The target is a HicB-like antitoxin of toxin-antitoxin system domain-containing protein from Cyanophyceae.

Target sequence: MPTLFFLVIIIKQIIYKTIMKGELTAIIEAAEEGRYWAICREIPGANGQGETIEEAKKSLKSAIQLIFEDRLADIDRGLPKNAIKETISIP

Starting binder: SKEAQEVKELTLKQIEKLLKGLKEFAKEPHVDKKRAQEIRNMLKELYNIVENAVGKDRSYFVQQLMKLLDILDELQDLIAQQRERKEAAEAAN

Predicted starting complex, target first:
Amino acid sequence: MPTLFFLVIIIKQIIYKTIMKGELTAIIEAAEEGRYWAICREIPGANGQGETIEEAKKSLKSAIQLIFEDRLADIDRGLPKNAIKETISIP
Amino acid sequence: SKEAQEVKELTLKQIEKLLKGLKEFAKEPHVDKKRAQEIRNMLKELYNIVENAVGKDRSYFVQQLMKLLDILDELQDLIAQQRERKEAAEAAN
Repeated sequence: MPTLFFLVIIIKQIIYKTIMKGELTAIIEAAEEGRYWAICREIPGANGQGETIEEAKKSLKSAIQLIFEDRLADIDRGLPKNAIKETISIP
Repeated sequence: SKEAQEVKELTLKQIEKLLKGLKEFAKEPHVDKKRAQEIRNMLKELYNIVENAVGKDRSYFVQQLMKLLDILDELQDLIAQQRERKEAAEAAN
């Protein structure tokens, strides 16, 4: 039986996996200079821009990926002192 | 669909109950094992709900998952904070 702390991490990991394997909604607006701005309905703070709609979507996708990478890098904050953290090599 | 709406409503109710219980847990640094087990059971139920709801009402469901992530971040901090208070109290005797 995992501790409460470890169980929270496991649930967060499954949630990230669930969000990242599905589709998200881009809302795109044409800017005055002929560029495009994009936000993601589901992910607050994610935005992108580009010279075309496709570029704005790619920019938004990269912003979303960065947001999740940052959150995953911090996933184990508050780890108890008696926890053991080891590196495993995957060939 | 009606099934996707039902999953959304159950997920929100479970999240609210879980957060309330865990905030009470964080206020009492020496909560007994019975309450801790109740919280574990709620987390296991949420795990199953999240795992089985993939592919339903996607946009709304993903928005709820983002809220759940924020609440789980808060929960993680509360658990760590409670542990630190307990360790500090034991060190001070």

All structures and binding changes described here are computational predictions, not experimental observations.

What does V62Y/L69M do to the starting binder, our first template? Binder V62 rests against target I19 and E42, and binder L69 against target K12, I15 and Y16. The pair is predicted to be neutral, so the template stays. The tyrosine additionally reaches target T18, G22 and L24, while the methionine trades Y16 for R71. Binder R58 loses hold of target G22 and E23, which may cancel any gain.

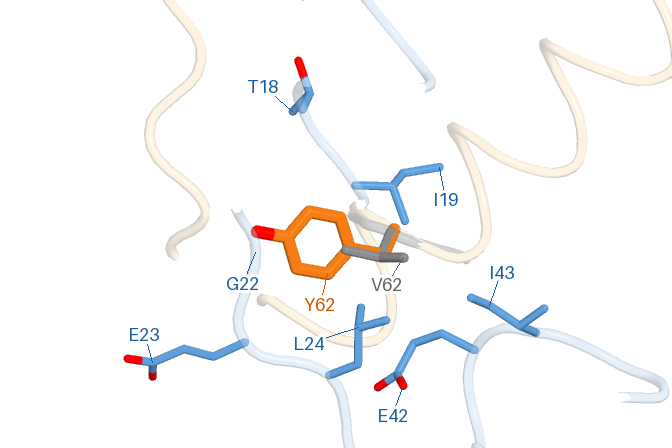
V62Y near target T18, I19, G22, L24 and E42, with the old side chain gray, the new one orange and target residues blue. Here and below, any dashes link polar atoms that lie close in one sampled model; the text goes by what most predictions agree on, which may be fewer bonds.

How about L43M/R83M? In the binder's second helix, L43 touches target L7 and I11; in the third, R83 hydrogen-bonds to the backbone of target G78 and lies against P80. This design scores level with the template and is set aside. M43 keeps only I11, and M83 gives up the hydrogen bond to nestle among target M1, P2, F5 and P80, possibly an even exchange.

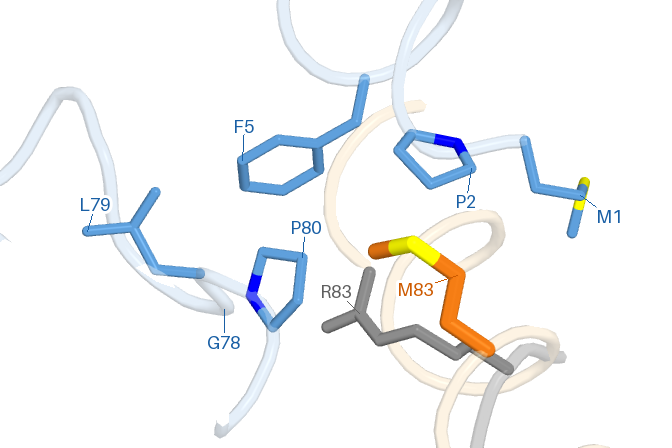
R83M with target M1, P2, F5, G78 and P80.

What if L43V shortens that same leucine beside target L7 and I11? Little change in binding is expected, and the template stands. Valine reaches only I11, while binder R40 picks up L7. With methionine also tolerated, the exact shape here seems unimportant.

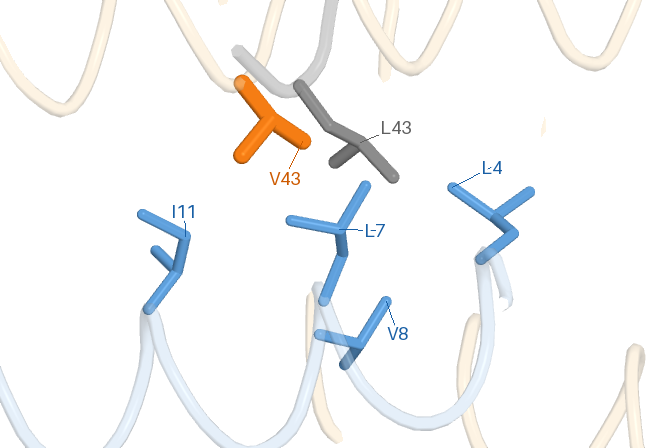
L43V beside target L4, L7, V8 and I11.

Where does E6K/D70E lead? Binder E6, in the first helix, has no lasting contact with the target, while D70, in the third, forms a salt bridge with target R71. The combination is predicted to be beneficial and becomes the template. Neither new residue holds a steady contact, and binder D73 also loses its bridge to R71. The contacts do not explain the gain, and neither mutation can be credited alone.

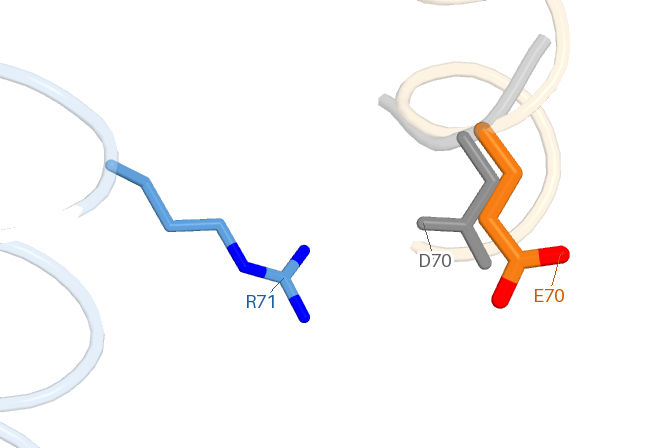
D70E and target R71.

Does a charge reversal in the second helix, K44E, matter? Binder K44 makes no consistent target contact. The design scores above the template and replaces it. E44 makes none either, but the interface shifts: second-helix I39 and L43 let go, while first-helix V7, L10 and Q14 meet target T18, I14 and I11, respectively. The benefit may be indirect, through a different seating against the target's hydrophobic helix.

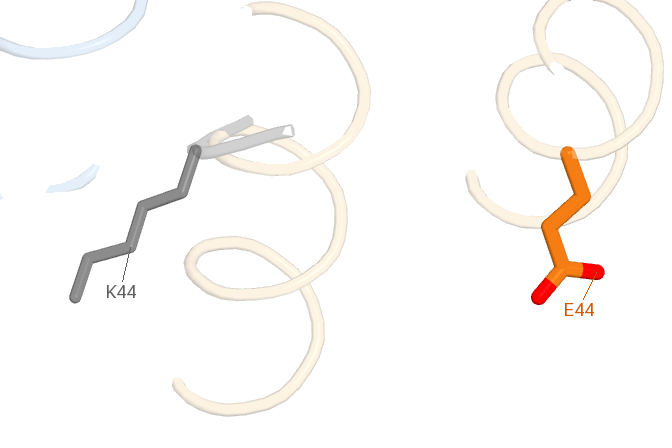
K44E, with the old binder laid onto the new pose and no target residue close enough to draw.

What happens with D77S/R83Y? Binder D77 pairs with target R77, and binder R83 engages the target loop at G78 and P80. These mutations are expected to hurt and are dropped. Serine only grazes R77, while tyrosine lies along target G78, L79 and P80 without the backbone hydrogen bond. Since an earlier design tolerated R83M, the lost salt bridge is a plausible cause, though it is not isolated.

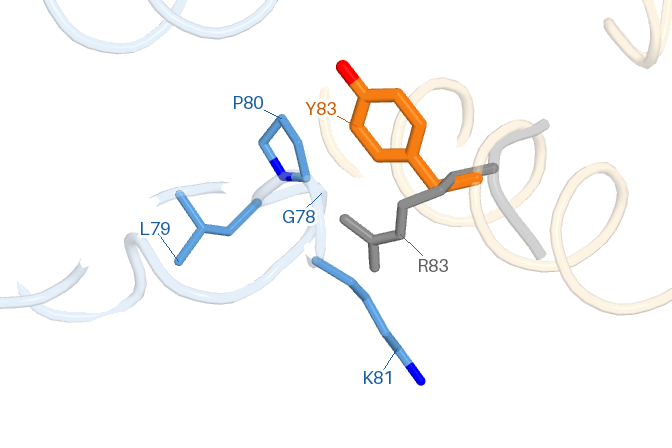
R83Y against target G78, L79, P80 and K81.

How does L65M fare? Binder L65, in the third helix, sits against target I15, T18 and I19. The prediction is neutral, leaving the template unchanged. Methionine keeps I15 and T18 but misses I19, and binder L10 gains T18. One medium-sized hydrophobic side chain apparently serves about as well as the other.

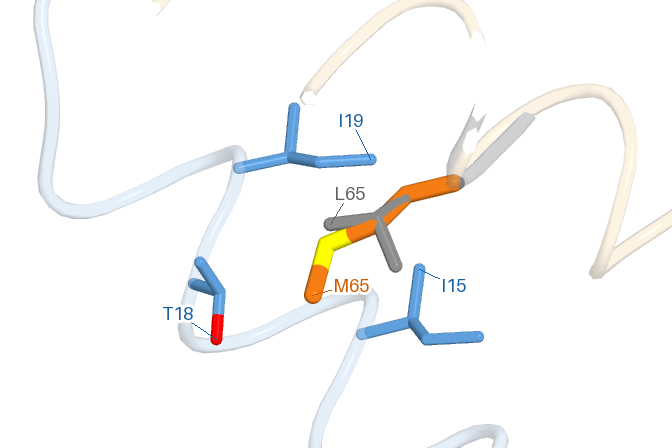
L65M with target I15, T18 and I19.

What is the effect of D73L/E87I? In the current template, binder D73 bridges to target K12, R71 and R77, and binder E87 to target K81. The design is predicted to be strongly deleterious and is discarded. Neither hydrophobic replacement finds a stable contact. Removing acids that face positively charged residues is the likely cost, though the share of each is unknown.

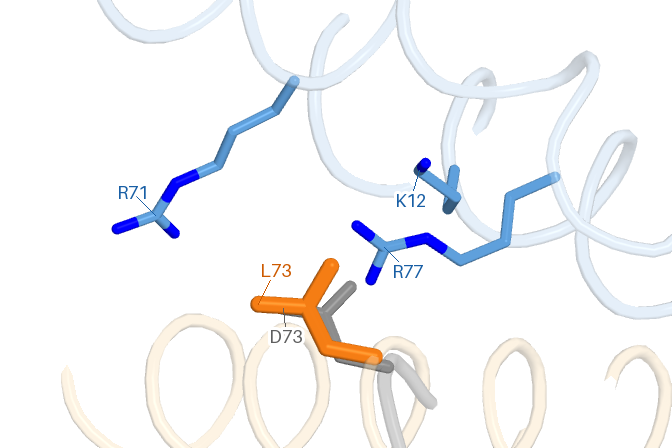
D73L facing target K12, R71 and R77.

What do the aromatic rings of D77F/I79F bring? Binder D77 has its salt bridge to target R77, and binder I79 contacts target L4 and F5. The result scores below the template, which stays. F79 extends to target V8 and G78, and F77 leans on R77 without offering an opposite charge. As with serine at 77, the missing bridge may be responsible, but the bulk of F79 could also contribute.

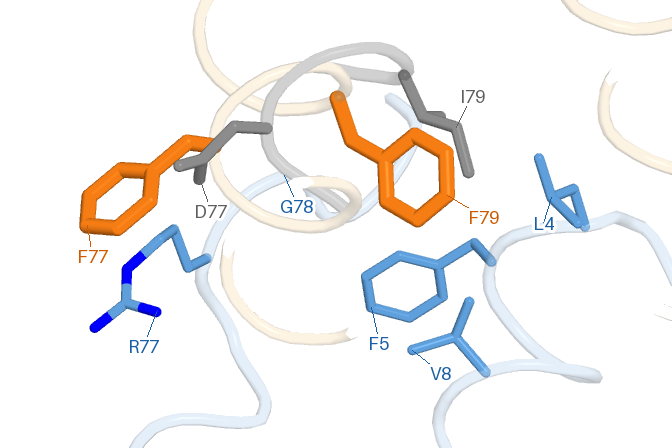
I79F and D77F among target L4, F5, V8, R77 and G78.

How much does Q14A change? Binder Q14, in the first helix, touches target I11. It is expected neither to help nor to hurt, and is not kept. Alanine still touches I11, suggesting that this nonpolar contact has no need of glutamine's amide.

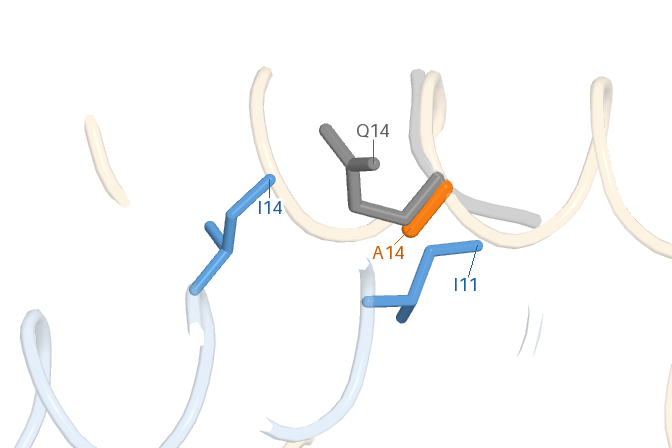
Q14A near target I11 and I14.

What comes of adding a charge with Q76E? Binder Q76 lies against target V8 and R77, and hydrogen-bonds to K12 and the backbone of I75 and R77. The mutation is predicted to be deleterious, so glutamine stays. Glutamate forms salt bridges with K12 and R77 but loses the backbone bonds. An amide can donate hydrogen bonds to backbone carbonyls and a carboxylate cannot, which probably matters more here than charge.

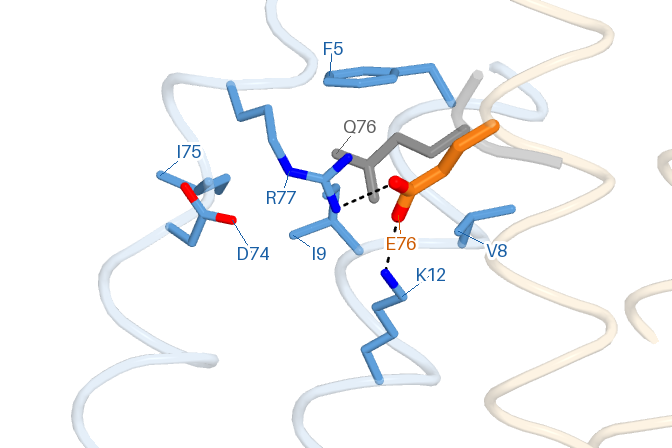
Q76E with target V8, K12, I75 and R77.

And L69F/Q76N? Binder L69 contacts target K12, I15 and Y16, while Q76 links target K12 to the loop backbone. This pair scores below the template and is left behind. Phenylalanine exchanges Y16 for target F68 and R71, and asparagine scarcely reaches V8, K12 or R77. Together with Q76E, this suggests that position 76 needs both an amide and enough length, although F69 may share the cost.

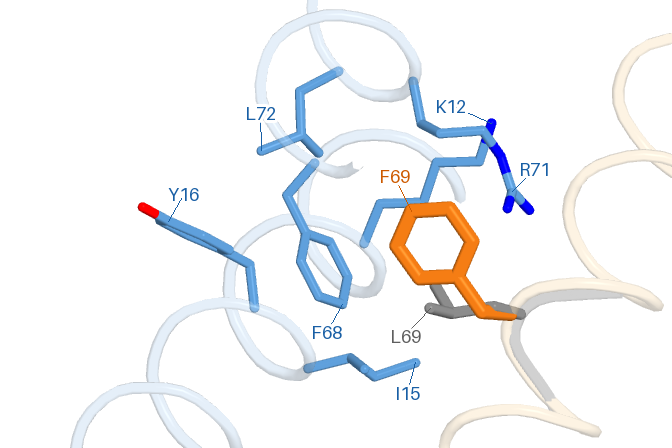
L69F among target K12, I15, Y16, F68 and R71.

Where does Q63N/E87Q land? Binder Q63 rests on target E42, and binder E87 pairs with target K81. The changes are expected to hurt, and the template is retained. The shorter N63 only brushes target R41 and E42, and uncharged Q87 hardly meets K81. Lost reach, lost charge or both could account for the result.

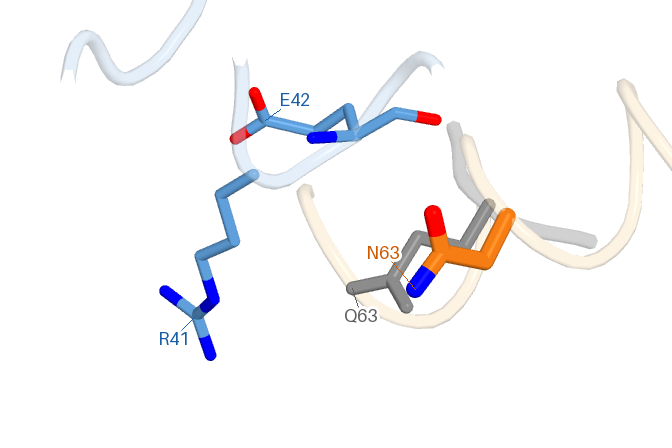
Q63N beside target R41 and E42.

What about R58N? Near the start of the third helix, binder R58 lies over target G22 and hydrogen-bonds to the backbone of T18 and E23. The design scores below the template, so arginine remains. Asparagine makes only a glancing contact with E23, and neighboring binder D57 and S59 lose target R41. Arginine's length and hydrogen-bond donors likely suit the exposed backbone where the target helix ends.

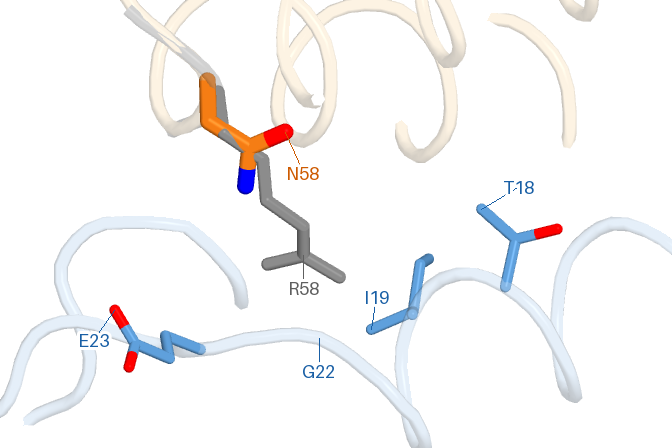
R58N with target T18, I19, G22 and E23.

How does the binder respond to S59Y/E87G? Binder S59 hydrogen-bonds to target R41 and E42, and binder E87 bridges to target K81. The predicted effect is strongly deleterious, and neither mutation is kept. Tyrosine sits against R41 and E42 without those bonds, binder Q63 loses E42, and glycine all but abandons K81. The ring may crowd the target loop, and glycine may loosen the binder's helix. Each design replacing E87 has scored lower, but always with a second mutation.

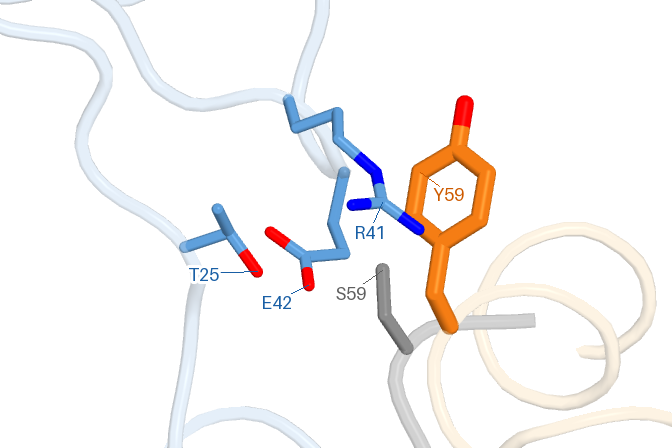
S59Y near target T25, R41 and E42.

What does R40I/E70D do? In the template, neither binder R40, in the second helix, nor E70 maintains a target contact. The design is predicted to be beneficial and becomes the template. I40 makes no steady contact, while D70, the starting residue again, recovers its salt bridge with target R71. Elsewhere, binder L10 and L22 gain target T18 and L4, and binder D57 and S59 lose R41. The bridge may help, but an earlier design improved while losing it, and an indirect effect of I40 is also possible.

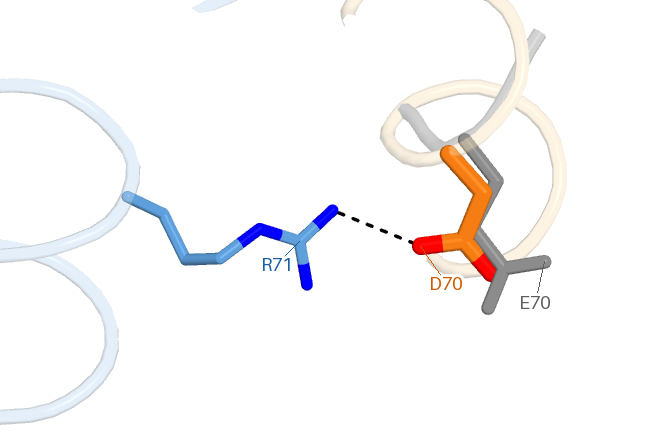
E70D and target R71.

This is the best design overall. It differs from the start by E6K/R40I/K44E and scores far above it, with a confidently predicted interface, although none of these residues steadily touches the target.

Final binder: SKEAQKVKELTLKQIEKLLKGLKEFAKEPHVDKKRAQEIINMLEELYNIVENAVGKDRSYFVQQLMKLLDILDELQDLIAQQRERKEAAEAAN

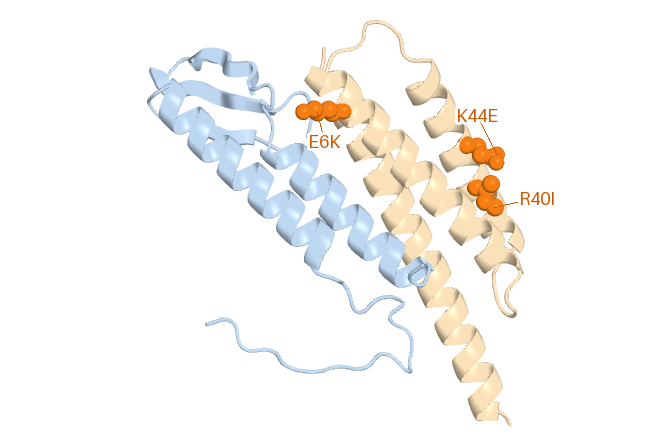
The final complex, with the target pale blue, the binder pale orange and side chains that differ from the start as orange spheres.

The predictions favor a binder that covers the target's hydrophobic helix, from L4 to I19, with nonpolar side chains. Binder V62, L65, M66, L68, L72, L75 and I79 supply these from the third helix, joined by L10, L18, L22 and F25 from the first, while the second helix no longer makes steady contact. Methionine is tolerated at 65 and alanine at 14, but larger aromatic residues bring no predicted gain in the combinations tried.

Around that core, the predictions favor specific polar partners. The clearest cases are binder R58 and Q76, long side chains that hydrogen-bond to the target backbone. Evidence from paired mutations also supports acids at binder 73, 77 and 87, facing target K12, R71, R77 and K81, along with a small S59 and a full-length Q63 beside target E42. The changes to avoid are shortening 58 or 76, making 76 acidic, and trading those salt bridges and hydrogen bonds for hydrophobic bulk.